User: The target is an XRE-family transcriptional regulator from Thermodesulfobacteriota, or possibly one domain of it. The binder is an antibody Fv.

Target sequence: MCGEIRAQNATSEDDIQRLAAFHRRLVSGEEETFPAEVADRLLAGEHPVRVLRSHRGMTLQQVADACGVTNSHISQIEKGKRSMSTELLKKMAEALRVDAELLL

Starting Fv: VH: EVQLVESGGGLVQPGGSLRLSCAASGFTISNSEIHWVRQAPGKGLEWIGEIASSSGNSNVHEKFKDRFTISVDKAKNSAYLQMNSLRAEDTAVYYCTRRIYPGSYGYYSEVWGQGTLVTVSS VL: DIQLTQSPSSLSASVGDRVTITCRASESISDKGDDYLQWYQQKPGKAPKLLIYAASKLESGVPSRFSGSGSGTDFTLTISSLQPEDFATYYCQQSFDPSTFGQGTKLEIK

Predicted complex (target, then binder):
Amino acid sequence: MCGEIRAQNATSEDDIQRLAAFHRRLVSGEEETFPAEVADRLLAGEHPVRVLRSHRGMTLQQVADACGVTNSHISQIEKGKRSMSTELLKKMAEALRVDAELLL
Amino acid sequence: EVQLVESGGGLVQPGGSLRLSCAASGFTISNSEIHWVRQAPGKGLEWIGEIASSSGNSNVHEKFKDRFTISVDKAKNSAYLQMNSLRAEDTAVYYCTRRIYPGSYGYYSEVWGQGTLVTVSS
Amino acid sequence: DIQLTQSPSSLSASVGDRVTITCRASESISDKGDDYLQWYQQKPGKAPKLLIYAASKLESGVPSRFSGSGSGTDFTLTISSLQPEDFATYYCQQSFDPSTFGQGTKLEIK
Repeated sequence: MCGEIRAQNATSEDDIQRLAAFHRRLVSGEEETFPAEVADRLLAGEHPVRVLRSHRGMTLQQVADACGVTNSHISQIEKGKRSMSTELLKKMAEALRVDAELLL
Repeated sequence: EVQLVESGGGLVQPGGSLRLSCAASGFTISNSEIHWVRQAPGKGLEWIGEIASSSGNSNVHEKFKDRFTISVDKAKNSAYLQMNSLRAEDTAVYYCTRRIYPGSYGYYSEVWGQGTLVTVSS
Repeated sequence: DIQLTQSPSSLSASVGDRVTITCRASESISDKGDDYLQWYQQKPGKAPKLLIYAASKLESGVPSRFSGSGSGTDFTLTISSLQPEDFATYYCQQSFDPSTFGQGTKLEIK
């Protein structure tokens, strides 16, 4: 199941239920425990990399070092100007210690 | 001594190609960001692109993306700027730079080469 | 692109003067307390020389009369007491997304 939080409007009750279920897993401890604030930012449409990097207290450069890219590359991803390759997505998930589906 | 030395500049006709080299000495390039910057005569500094040497992931400014590419050869401790379809407005001094931001190491470091001149003229 | 606008484009000052140059970014170039702004000095025929990194941190070997300040979108380079060797062009650069340079400020000694 894709853990992706999309920028598009949730226009069906199924989409709303999937987002709500995802939020419950984040809060309930079936995923790593996150503050409700993290889930709220994700549901509000903030880029997952930015939300989770902020939650981990990591700088752009720390994530960039872990992923083998520049800090500008991470900044562009967080702004939605650049997508992640499959390889980068995996490194990002490892660096942020989350499931890759959460970063889509 | 930590150095970057650009080479490969010279006179080329419009439509031609050149590959510039950025040779690193005194440090291992593989842990560095390498950036290319140019300066046309009497003009300001213009960023061309960057490469994360550890992975070879590059980012070239949209203005140059169709004609310029950046690469690294870790074995030769060098980075490269490949320039194709050159135009008169590409006449400039081309610099490479190495950057290390505070991250895993906690300190900033930057080195500039002396530059290499590219002249695009009939 | 993040545009950097320097002010003034040129200025003329006397030895001993306090000089201030500003750099304004079209959007914030700060993240988690890090400021992705550098200042460079360039003399004719030479490569740029780094003066200030991370908006306010003085590069090793640079005289203490140079200082940087600011965060977010507004940044300032100050020379507290201008010396004859400070005749040069000064550039700001952002390294946040993707890098750009300001248009330069030419400092002429009166």

What is the site like?

Model: It spans helices and loops from about R53 to R82, mixing charged and polar residues with the hydrophobic L60 and V69. Numbering runs sequentially along each chain, without an antibody scheme. All structures and binding outcomes here are computed, not measured. Each variant is compared with the template, the best design so far.

User: What does heavy-chain S58D with light-chain Y36H/F96V do?

Model: It scores far below the template. Originally, the backbone of heavy-chain S58 hydrogen-bonds to target R82, while light-chain Y36 and F96 both rest against target L60. Shrinking both aromatics may uncover that leucine, but the model cannot place this variant reliably.

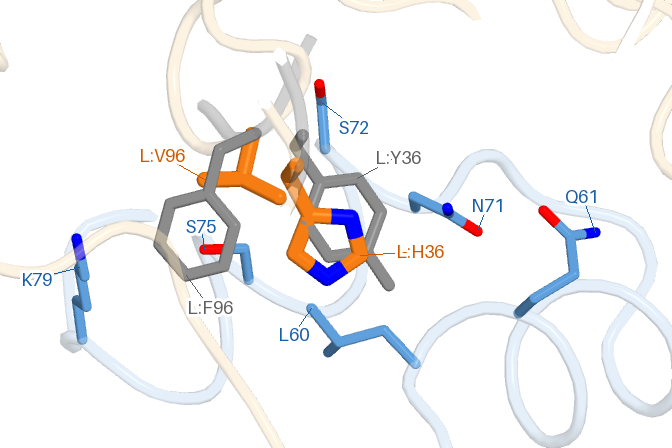
Light-chain Y36H/F96V near target L60 and N71, with old side chains gray, new ones orange and target residues blue. Here and below, any dashes link polar atoms that lie close in one sampled model; the discussion ignores those that don't recur across predictions.

User: And heavy-chain E50G/Y101H with light-chain K32N/F96L?

Model: This is a poorer predicted binder. Heavy-chain G50 loses the glutamate's hydrogen bond to target T70, though H101 still meets Q61. Light-chain N32 only grazes target G57 and M58, and L96 trades L60 for S75. The lost bond is a plausible cost, but no substitution is isolated.

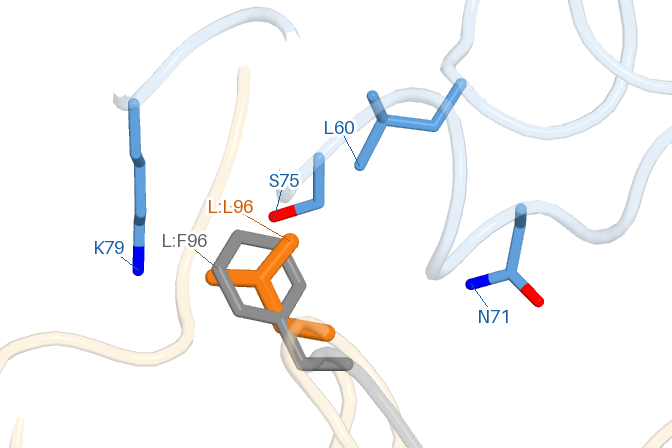
Light-chain F96L with target L60, N71 and S75.

User: What about light-chain D31G alone?

Model: It is far less likely to bind, by the model, and has no dependable pose. In CDR-L1, the aspartate forms salt bridges with target R50 and R53 and touches L60. Glycine offers neither charge nor side chain, which suggests an anchor is lost.

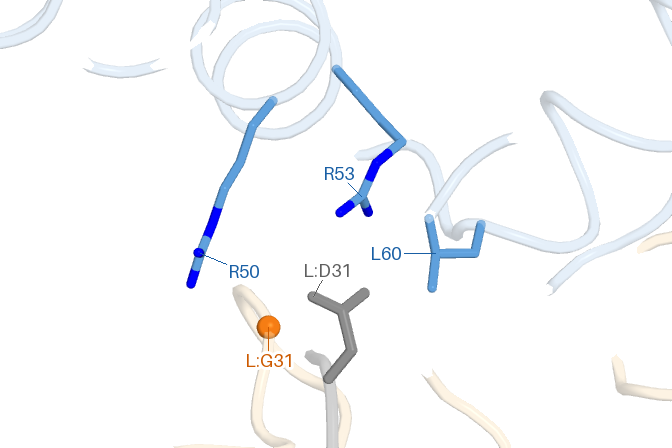
Light-chain D31G with target R50, R53 and L60.

User: How does heavy-chain E33Y/S55N/N59Y with light-chain D31R fare?

Model: It also scores far below the template, its placement uncertain. In the template, heavy-chain E33 touches target T70, S55 hydrogen-bonds to the G68 backbone, and N59 to Q76. Light-chain R31 would bring positive charge toward the target's arginines, one possible cause among several.

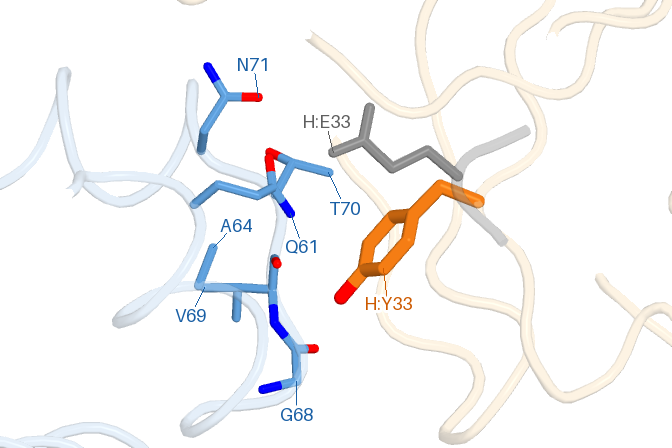
Heavy-chain E33Y, laid onto the template's pose, near target T70 and N71.

User: What happens with heavy-chain S58Q and light-chain F96S/P98T?

Model: The variant scores about level with the template, which stays. Heavy-chain Q58 keeps the bond to target R82, as a backbone interaction can. Light-chain S96 gives up target L60, while T98 exchanges contact with Q76 for a backbone hydrogen bond to S72. The phenylalanine seems dispensable, at least in this combination.

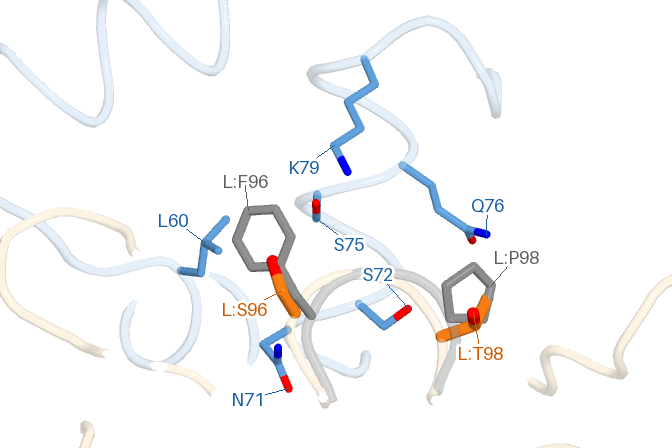
Light-chain F96S/P98T with target L60, S72 and Q76.

User: And heavy-chain E33R by itself?

Model: It is a much poorer predicted binder, with no trustworthy pose. The CDR-H1 glutamate only lies against target T70, which hardly explains so large a drop. Arginine's length or opposite charge may fit badly there.

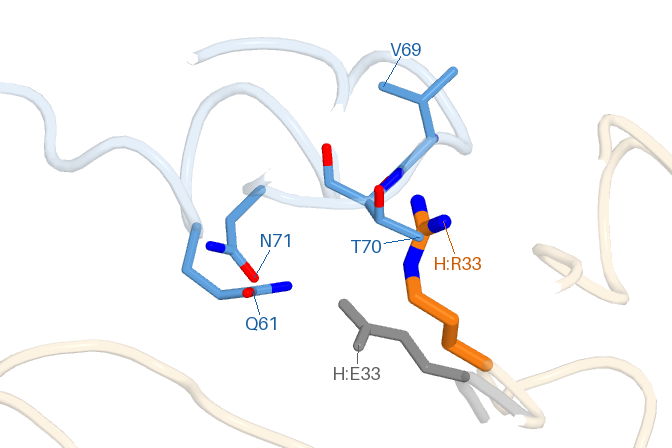
Heavy-chain E33R, laid onto the template's pose, near target T70 and N71.

User: What of heavy-chain N57Y/S104G with light-chain S95T/F96L?

Model: The model rates it less likely to bind and leaves its position unresolved. In the template, heavy-chain N57 touches target V69, and light-chain S95 bonds to N71 through its backbone. Heavy-chain S104 hydrogen-bonds to target D65 with a hydroxyl that glycine lacks, but the blame cannot be assigned.

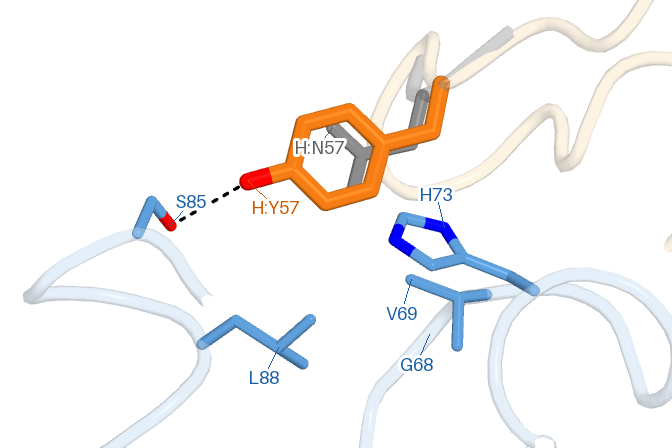
Heavy-chain N57Y near target V69, H73 and S85.

User: How about heavy-chain S54L/G103N/S104N with light-chain F96H?

Model: It scores below the template, again without a reliable pose. Heavy-chain S54 and G103 originally just skim the target, near G68 and D65 respectively. Larger residues might crowd those spots, and replacing S104 may disturb its bonds to target D65.

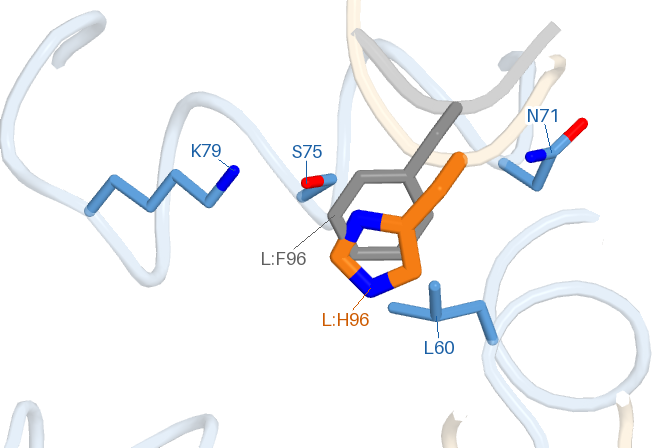
Light-chain F96H with target L60, N71 and S75.

User: What does heavy-chain N57Y do alone?

Model: It is a better predicted binder and becomes the template. In CDR-H2, the tyrosine keeps the contact with target V69, reaches H73 and hydrogen-bonds to S85, although heavy-chain N59 loses contact with R82. The ring probably covers surface that asparagine cannot. The earlier drop with N57Y therefore seems to involve its companion substitutions.

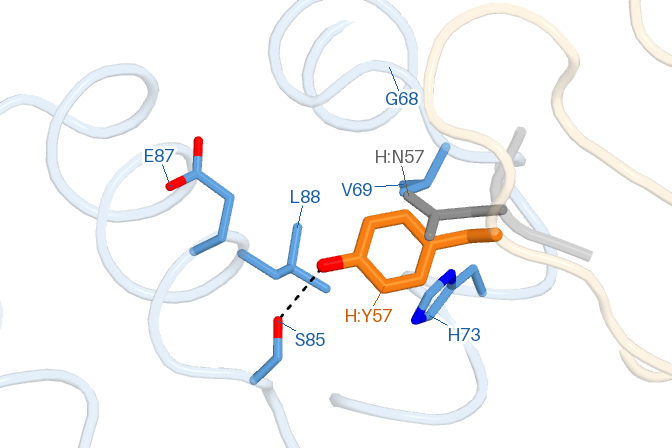
Heavy-chain N57Y with target V69, H73 and S85.

User: And heavy-chain A52V/I100E with light-chain K32M?

Model: This scores above the template, and all three carry forward. Heavy-chain V52 offers a larger nonpolar group to target V69, while position 100 has no steady target contact either way. Light-chain M32 stays against target G57 and removes a positive charge near R53, which may help. Heavy-chain E50 gains a hydrogen bond to target S72, but those to S85, R82 and Q76 disappear, so the contacts give no simple explanation.

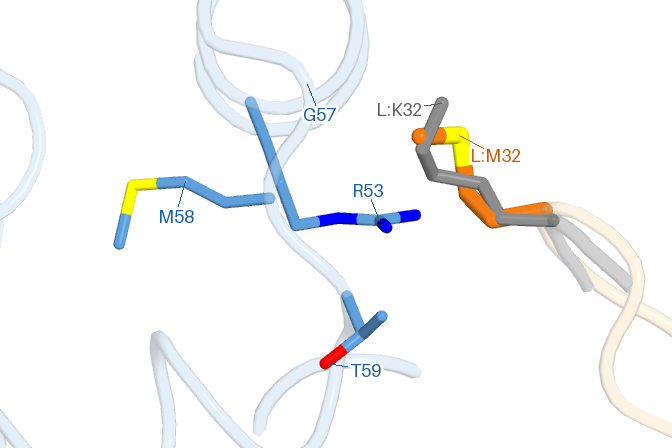
Light-chain K32M with target R53, G57 and M58.

User: What about heavy-chain E110D with light-chain D34I/S95T/F96L?

Model: By the model it is more likely to bind, and it becomes the template. Light-chain I34 settles against target T59, which the aspartate only brushed, and M32 gains contact with M58. Light-chain T95 keeps the backbone bond to target N71, and L96 shifts from L60 to S75. Heavy-chain position 110 stays out of steady contact. Better nonpolar packing by CDR-L1 is a plausible reason, though the credit belongs to the set.

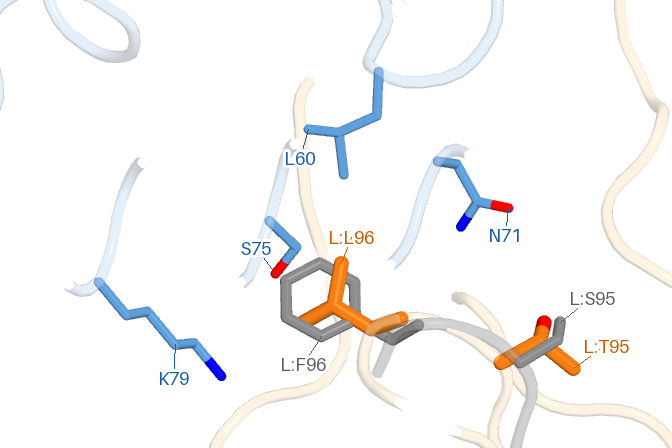
Light-chain S95T/F96L with target L60, N71 and S75.

User: Does heavy-chain G103D change anything?

Model: Predicted binding is about the same, so the template stays. The CDR-H3 glycine only skims target D65, and the aspartate makes no lasting contact, leaving little to gain or lose.

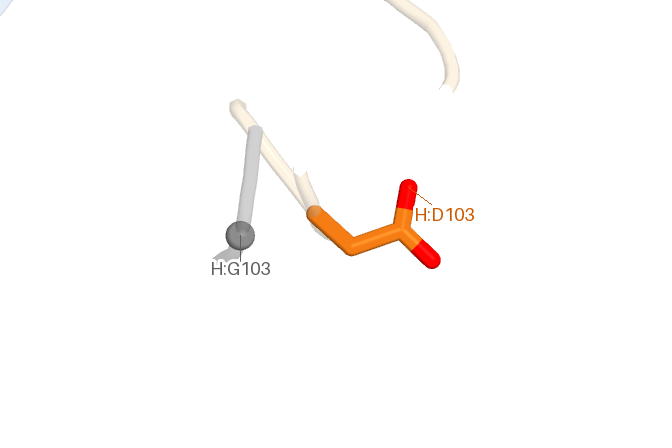
Heavy-chain G103D, with no target residue close enough to be drawn.

User: How does heavy-chain Y57Q/N59Y/G103R with light-chain M32L compare?

Model: It is a poorer predicted binder. Heavy-chain Q57 loses the ring's close fit with target V69, T70 and H73, and Y59 touches R82 without the asparagine's hydrogen bond. Light-chain L32 sits loosely where methionine meets target S54, G57 and M58. A new backbone bond from heavy-chain R103 to target D65 apparently cannot compensate.

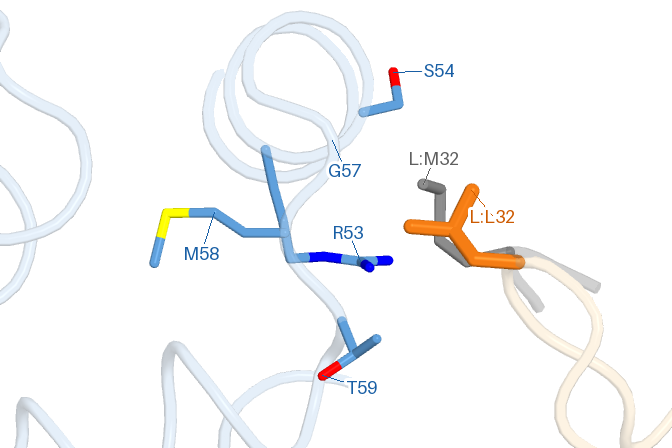
Light-chain M32L with target S54, G57 and M58.

User: And the reversion, heavy-chain Y57N?

Model: It scores below the template. Asparagine still touches target V69 and hydrogen-bonds to the G68 backbone, but loses T70 and H73. Tyrosine is thus favored in two different backgrounds, probably for its reach.

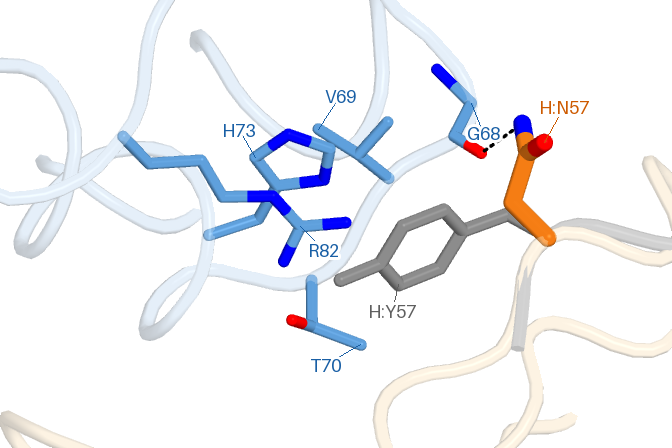
Heavy-chain Y57N with target G68, V69, T70 and H73.

User: What about light-chain Y36D?

Model: The model finds it far less likely to bind. The tyrosine covers target L60, whereas aspartate merely brushes N71, and light-chain I34 also loses T59. A short, charged side chain likely suits this hydrophobic spot poorly, even though light-chain L96 now touches the leucine.

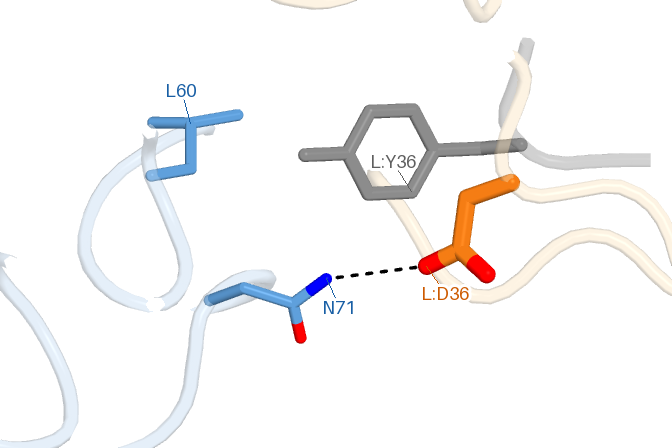
Light-chain Y36D with target L60 and N71.

User: Which design comes out best?

Model: The one with heavy-chain A52V/N57Y/I100E/E110D and light-chain K32M/D34I/S95T/F96L. It is a far better predicted binder than the start, with a confidently modelled interface.

Final Fv: VH: EVQLVESGGGLVQPGGSLRLSCAASGFTISNSEIHWVRQAPGKGLEWIGEIVSSSGYSNVHEKFKDRFTISVDKAKNSAYLQMNSLRAEDTAVYYCTRREYPGSYGYYSDVWGQGTLVTVSS VL: DIQLTQSPSSLSASVGDRVTITCRASESISDMGIDYLQWYQQKPGKAPKLLIYAASKLESGVPSRFSGSGSGTDFTLTISSLQPEDFATYYCQQTLDPSTFGQGTKLEIK

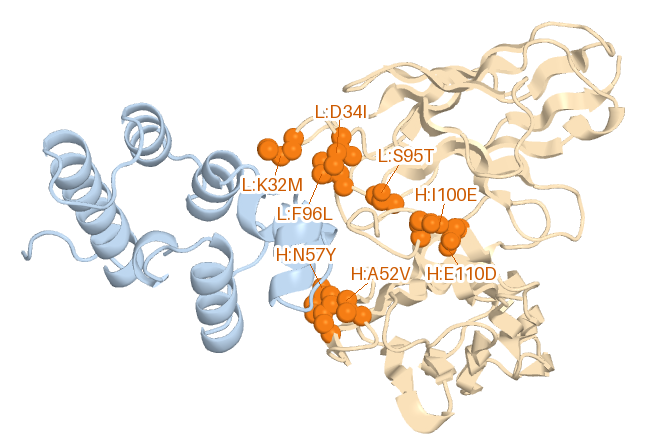
The final complex, with the target pale blue, the binder pale orange and side chains that differ from the start as orange spheres.

User: So what does this target want from a binder?

Model: Single substitutions give the clearest evidence. The predictions favor aspartate at light-chain 31 facing target R53, tyrosine at light-chain 36 over L60, and tyrosine at heavy-chain 57 across V69, T70 and H73.

With support only from combinations, they favor nonpolar residues at light-chain 32 and 34 along target G57 to T59, and at heavy-chain 52 against V69. The modelled interface also keeps hydrogen bonds from heavy-chain E50, S55 and N59 to target T70, G68 and R82. Light-chain E27 and D97, never varied, both pair with target K79, and D97 also with K81.

The predictions argue against removing the acid at light-chain 31, putting one at light-chain 36, shortening heavy-chain 57, or placing arginine at heavy-chain 33.